Q: The target is a Vibrio DUF6678 family protein, or possibly one domain of it: MLSVMNKTKWNELRLKMSELEVHSPKWRTKDIESGHISEWDGDWYYHLELGGFRCIEWVELKTKGSIHHELIRVELQKINLPGNEIKNGFRVYGYIADGQFVDYV

The starting binder is a nanobody, numbered sequentially along its chain: QVQLVESGGGLVQAGGSLRLSCAASGSTFPSELMGWYRQAPGKQRDFLAVIILPGLPVYADSVKGRFTISRDNAKNTAYLQMNSLKVEDTAVYYCAAQNEDEDPYDYWGQGTQVTVSS

Computed backbone of the complex, before any changes:
């Protein structure tokens, strides 16, 4: 697995999403070691950085409806993160497989 | 139930300006999110801008600097000021809104035609 994020980019995502307050999307992470997928969480500021960022294979963001999805898309584009759109949300990668193509949101 | 009515569309010459309005009715509270999209014939609907209550605007890159979204919360109305219009801005312009009490839920207007002539 190749790392495609750094601490600066993780903090940019964390802070940008927390600034949206009530409009912040819920998120969940996949752990790179255990493969465990977390429950959906609404706390970007405190909870996302618990245990650090090194274990995050990816984070998924859940959007509610078309307008919210576009709001989140524009905010993510300001950071330029490795990831892709998914149904009703986005996935941002901390790691990818060797030779895997990485897109940017 | 919320209804959205767009107005202010029409025919304008390139380089000109138009102001679109979107009035939301059927709710006693301002919408959390109000936004503008457009669709040209044979193309997908494009996102233009959204304004977050009480008035924070967010823009697609394609219209940043030429279009301005604003809102009047007392009237539950959003506006799109379009300047320096180009022929490629010709489209049906749609208003959309999302209200706090409904999840997930978008309301859409019927659209207003904007035609930019050379």
């Amino acid at each position: 697995m190749l790392s495609v994020m750094n601490k600066t980019k993780w903090n940019e995502l964390r802070l940008k999403m927390s600034e949206l307050e009530v409009h912040s999307p819920k998120w969940r992470t996949k752990d790179i070691e255990s493969g465990h997928i977390s429950e959906w969480d609404g706390d970007w500021y405190y909870h996302l950085e618990l245990g650090g960022f090194r274990c995050i294979e990816w984070v998924e963001l859940k959007t509610k409806g078309s307008i919210h999805h576009e709001l989140i898309r524009v905010e993510l584009q300001k950071i330029n993160l490795p990831g892709n759109e998914i149904k009703n949300g986005f996935r941002v990668y901390g790691y990818i497989a060797d030779g895997q193509f990485v897109d940017y949101v | 139930q919320v209804q959205l009515v767009e107005s202010g569309g029409g025919l304008v010459q390139a380089g000109g300006s138009l102001r679109l309005s979107c009035a939301a009715s059927g709710s006693t509270f301002p919408s959390e999110l109000m936004g503008w999209y457009r669709q040209a014939p044979g193309k997908q609907r494009d996102f233009l801008a959204v304004i977050i209550l009480p008035g924070l605007p967010v823009y697609a890159d394609s219209v940043k600097g030429r279009f301005t979204i604003s809102r009047d919360n007392a009237k539950n109305t959003a506006y799109l000021q379009m300047n320096s219009l180009k022929v490629e801005d010709t489209a049906v312009y749609y208003c959309a809104a999302q209200n706090e009490d409904e999840d997930p839920y978008d309301y859409w207007g019927q659209g207003t035609q904007v035609t930019v002539s050379s």

A: The structures and binding effects here may be plausible, but all are computed, not measured.

Q: The first candidate is V58->A, in the binder's CDR2, where valine touches the target's L71 and V74. What happens?

A: Predicted affinity increases, and this becomes the parent sequence. Alanine keeps V74 but no longer reaches L71. A smaller side chain may let the binder settle more comfortably against this helix, though the contacts alone don't explain the gain.

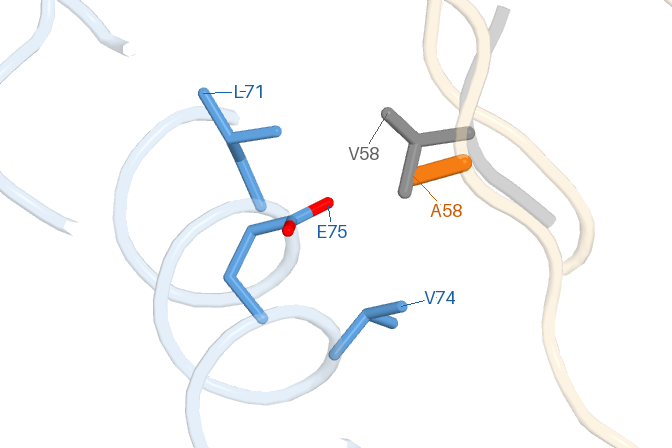
Binder replacement V58->A beside target L71, V74 and E75, with the old side chain gray, the new one orange and target residues blue. In every panel, a dashed line is a polar contact in that particular model; only those that persist from model to model count as bonds in the text.

Q: In CDR3, D106 touches the target's G65 and S66, hydrogen bonding to S66 and its backbone. What does D106->F do?

A: The modelled interaction gets much weaker. Phenylalanine contacts S66 and I67 without those hydrogen bonds, while binder Q98 gains backbone bonds to the target's I67 and H68. The ring may be too bulky for the start of this helix.

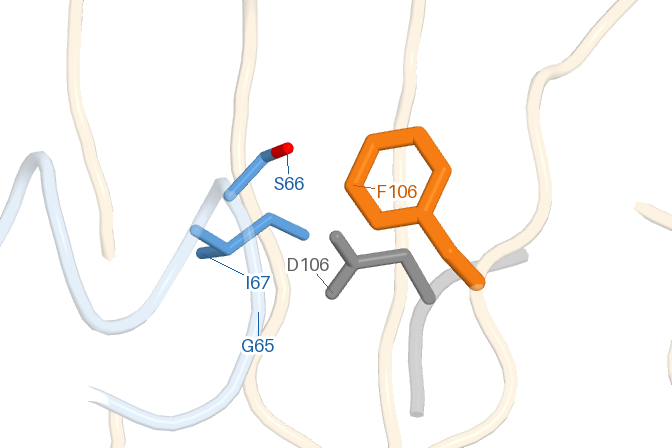
D106->F with target G65, S66 and I67.

Q: Suppose I52->T and D106->W come together. CDR2's I52 rests against the target's H23, and D106 has its contacts with G65 and S66.

A: The calculation strongly disfavors the pair. It gives no reliable bound arrangement, so new contacts can't be described. Tryptophan's bulk is a suspect, given the phenylalanine result, but this candidate cannot separate the two replacements.

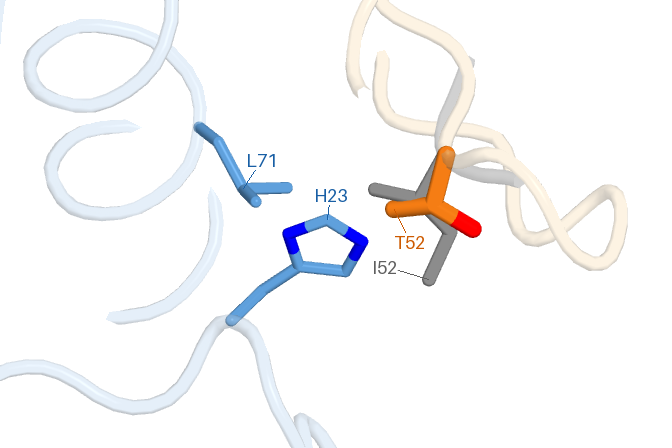
I52->T, one of the paired replacements, with target H23 and L71.

Q: CDR2's V50 sits against the target's I67 and L71. How does V50->M fare?

A: Predicted affinity decreases sharply. Methionine reaches the same two residues, but binder A58 loses the target's V74, and binder D106 fits less closely against S66. The longer chain may push the surfaces out of register.

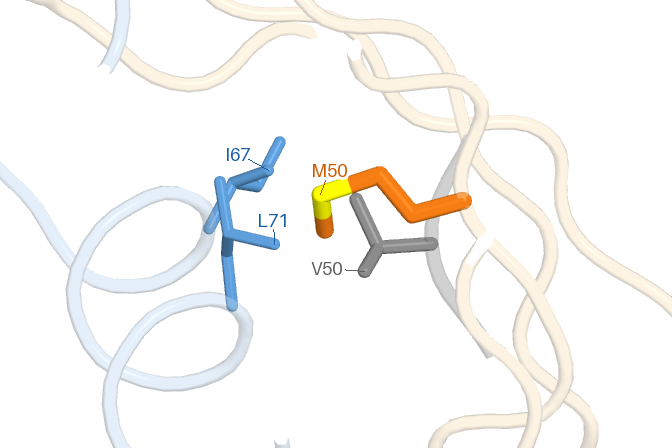
V50->M with target I67 and L71.

Q: What about E32->D in CDR1, where glutamate lies against the target's H23?

A: The modelled interaction is about the same, so the parent sequence stays. The shorter aspartate only grazes H23, and binder Q98 gains a bond to the backbone of target H68. Close contact from position 32 seems dispensable.

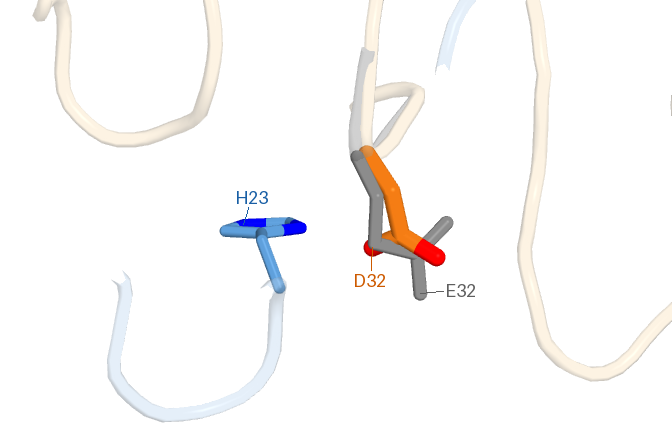
E32->D with target H23.

Q: Back at the valine touching target I67 and L71, what comes of V50->I?

A: It is disfavored by the calculation. Isoleucine keeps both contacts and adds the target's E70, while binder E100 forms a salt bridge with target K64. Even one extra carbon may crowd this spot, despite the added contacts.

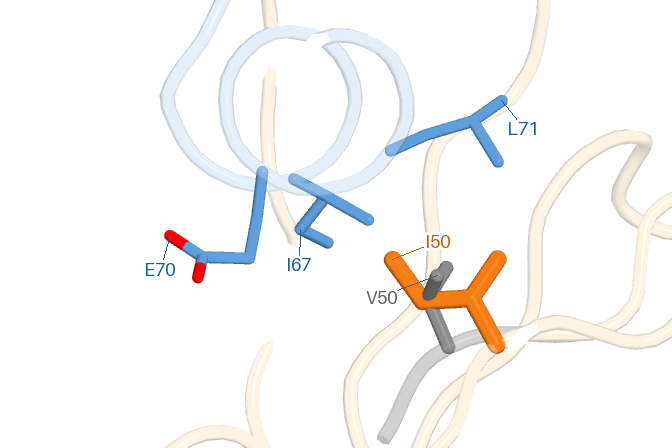
V50->I with target I67, E70 and L71.

Q: And V50->F, putting an aromatic ring where valine meets I67 and L71?

A: Here the modelled interaction gets far weaker. The ring touches I67, E70 and L71, but binder L33, Y37 and A58 lose the target's H68, E70 and V74, respectively. It probably props the binder away from the helix.

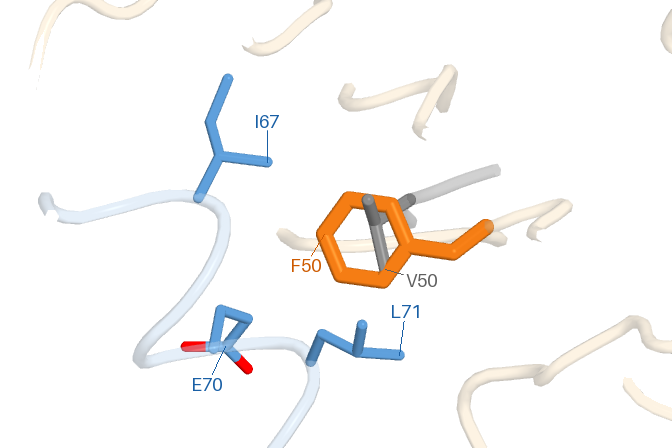
V50->F with target I67, E70 and L71.

Q: V50->L swaps that same valine, against I67 and L71, for a chain that branches farther out. What is the result?

A: Predicted affinity decreases. Leucine also adds the target's E70 to valine's contacts. All four larger hydrophobic residues fare worse, which suggests that valine already fills the available space, so it stays.

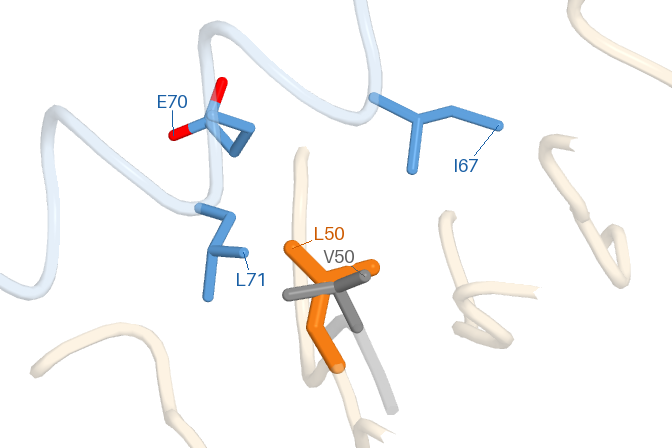
V50->L with target I67, E70 and L71.

Q: What does I52->T do alone, replacing the isoleucine against the target's H23?

A: The calculation favors it, and it joins A58 in the parent sequence. Threonine still touches H23, and a smaller, more polar side chain may suit that imidazole ring better. This also points to tryptophan as the problem in the earlier pair.

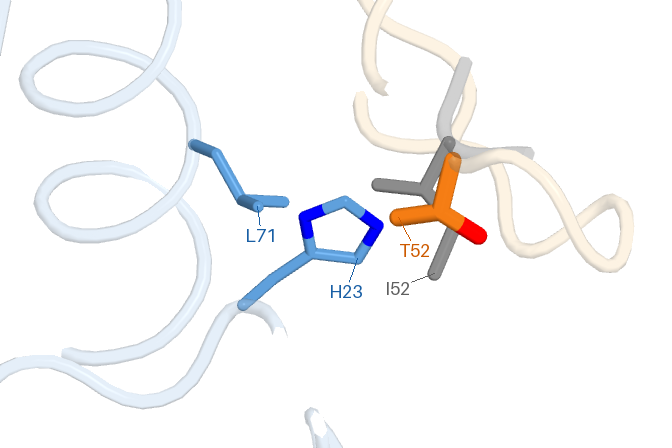
I52->T with target H23 and L71.

Q: In this parent sequence, binder E32 only brushes the target's V22 and H23. How about E32->H?

A: Predicted affinity is essentially unchanged, and glutamate stays. Histidine lies against both residues and hydrogen bonds to H23, as does the backbone of binder L53. Binder D106 loses some contact with target S66, so gains and losses may cancel.

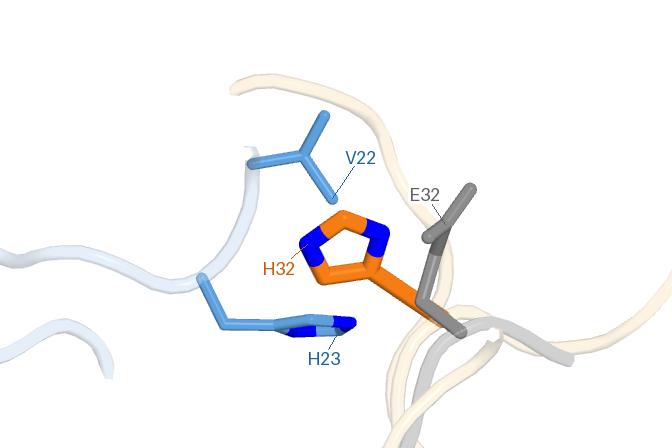
E32->H with target V22 and H23.

Q: CDR1's L33 touches the target's H23, I67 and H68. What follows from L33->M?

A: The modelled interaction gets weaker. Methionine holds I67 and H68 but loses H23. Leucine's branched tip may be the better shape for spanning the target's loop and helix.

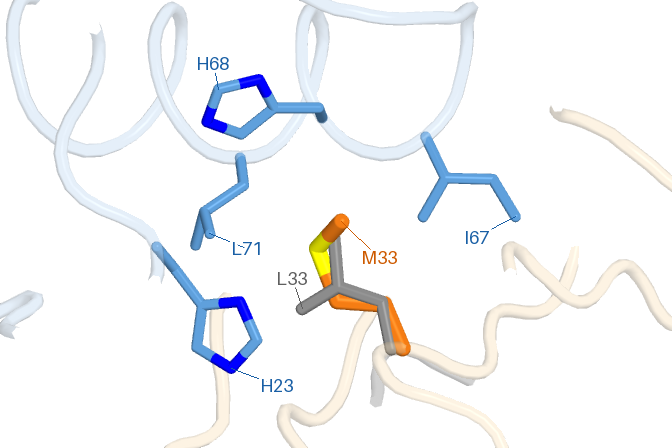
L33->M with target H23, I67, H68 and L71.

Q: The next candidate combines D101->L and D103->T in CDR3. Neither aspartate has a lasting contact with the target. How does it compare?

A: Predicted affinity increases, and both replacements enter the parent sequence. L101 lies against the target's V22 and H23, while T103 makes no consistent contact. Binder E32 gains a hydrogen bond to H23, and binder Q98 one to the backbone of target I67. Leucine covering the loop is a plausible cause, but so is removing two negative charges, and neither replacement appears alone.

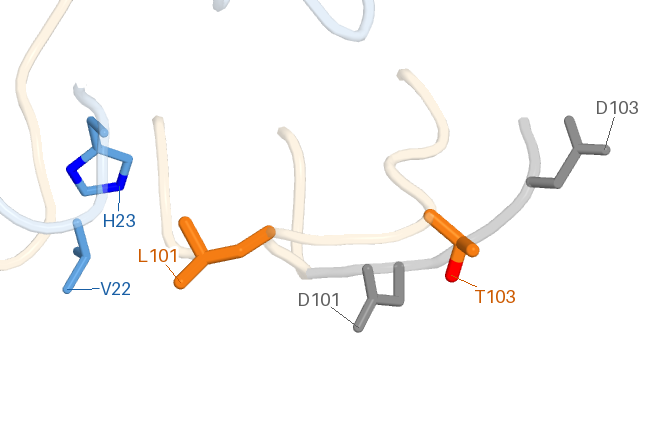
D101->L and D103->T with target V22 and H23, the old binder overlaid on the new pose.

Q: What if the leucine touching target H23, I67 and H68 becomes its isomer, L33->I?

A: That is disfavored by the calculation. Isoleucine keeps all three contacts, but binder Q98 loses its bonds to the backbone of I67 and H68. Branching nearer the main chain may disturb the local fit. As with methionine, hydrophobicity alone seems insufficient.

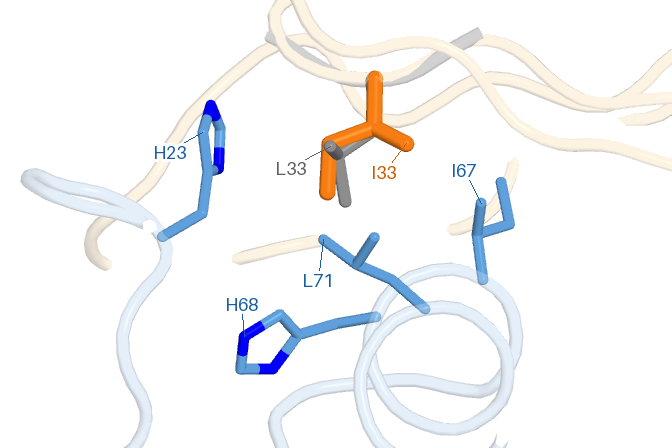
L33->I with target H23, I67, H68 and L71.

Q: CDR3's E102 forms a salt bridge with the target's K64. What is the effect of E102->L?

A: Predicted affinity decreases, so glutamate remains. Leucine finds no stable partner, and although binder E100 takes over the bridge, binder L101 loses target V22, and binder E32 and Q98 each lose a hydrogen bond. The original charge pair may help position the whole loop.

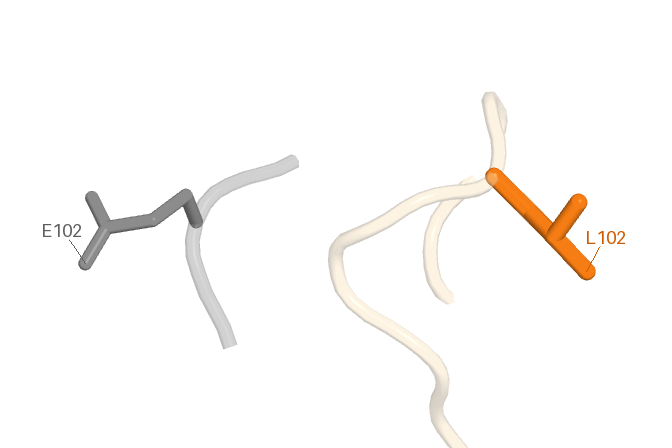
E102->L, the old binder overlaid on the new pose, with no target residue near enough to draw.

Q: Binder E32 now hydrogen bonds to the target's H23 through both side chain and backbone. Does E32->Y matter?

A: The modelled interaction hardly changes, and the parent sequence stands. Tyrosine rests against H23 without those bonds. The backbone of binder L53 bonds to H23 instead, while binder L101 loses touch with it. This histidine apparently accepts several arrangements about equally.

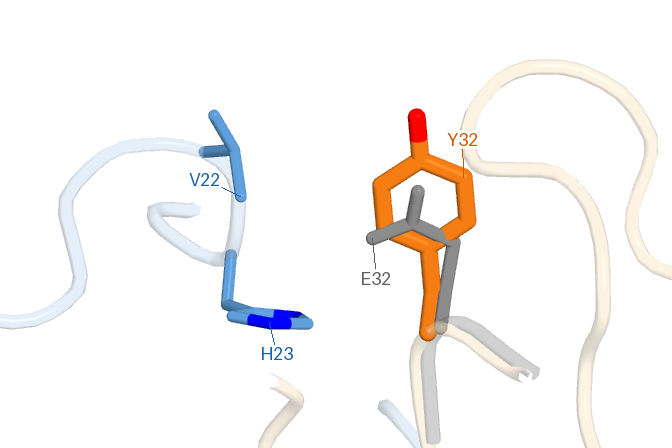
E32->Y with target V22 and H23.

Q: Binder D106 still hydrogen bonds to the target's S66 and its backbone. What happens with D106->V?

A: The modelled interaction gets stronger, and valine is carried forward. It gives up those bonds and contacts the target's I67, while framework Y37 and F47 lose target E70 and V74, respectively. A compact hydrophobic group probably suits I67 and is cheaper to bury than a charge. The aromatic results therefore look more like a problem of size than of lost hydrogen bonds.

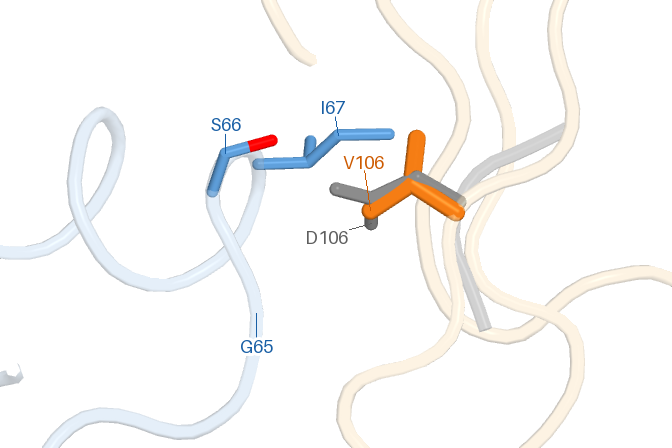
D106->V with target G65, S66 and I67.

Q: Which design is best overall?

A: That candidate, carrying I52->T, V58->A, D101->L, D103->T and D106->V. Its predicted affinity is far higher than the starting binder's, and its interface is modelled with confidence.

Its sequence is: QVQLVESGGGLVQAGGSLRLSCAASGSTFPSELMGWYRQAPGKQRDFLAVITLPGLPAYADSVKGRFTISRDNAKNTAYLQMNSLKVEDTAVYYCAAQNELETPYVYWGQGTQVTVSS

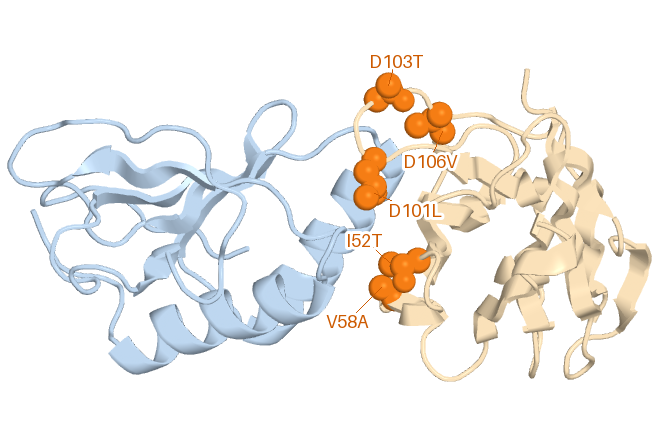
The whole final complex, with the target pale blue, the binder pale orange and side chains that differ from the start as orange spheres.

Q: What does this target want from a binder?

A: The predictions favor a closely fitted, mostly hydrophobic surface around the target's I67, supplied by binder L33, Y37, V50, A96 and V106, along with Q98. Along that helix, binder F47 meets E70, V50 meets L71 and A58 meets V74. The preferred side chains are modest in size: leucine at 33, valine at 50 and 106, and alanine at 58.

At the target's V22 and H23 loop, they favor threonine at binder 52 and leucine at 101, the latter supported only together with T103. Position 32 tolerates acidic and aromatic residues alike. On the polar side, binder Q98 bonds to the backbone of target K64, I67 and H68, though it is never varied, and binder E102 supplies a favored negative charge opposite K64.

The calculation argues against enlarging binder position 50, placing aromatic rings at 106, reshaping L33 or trading E102 for leucine. It rewards fit more than extra contacts.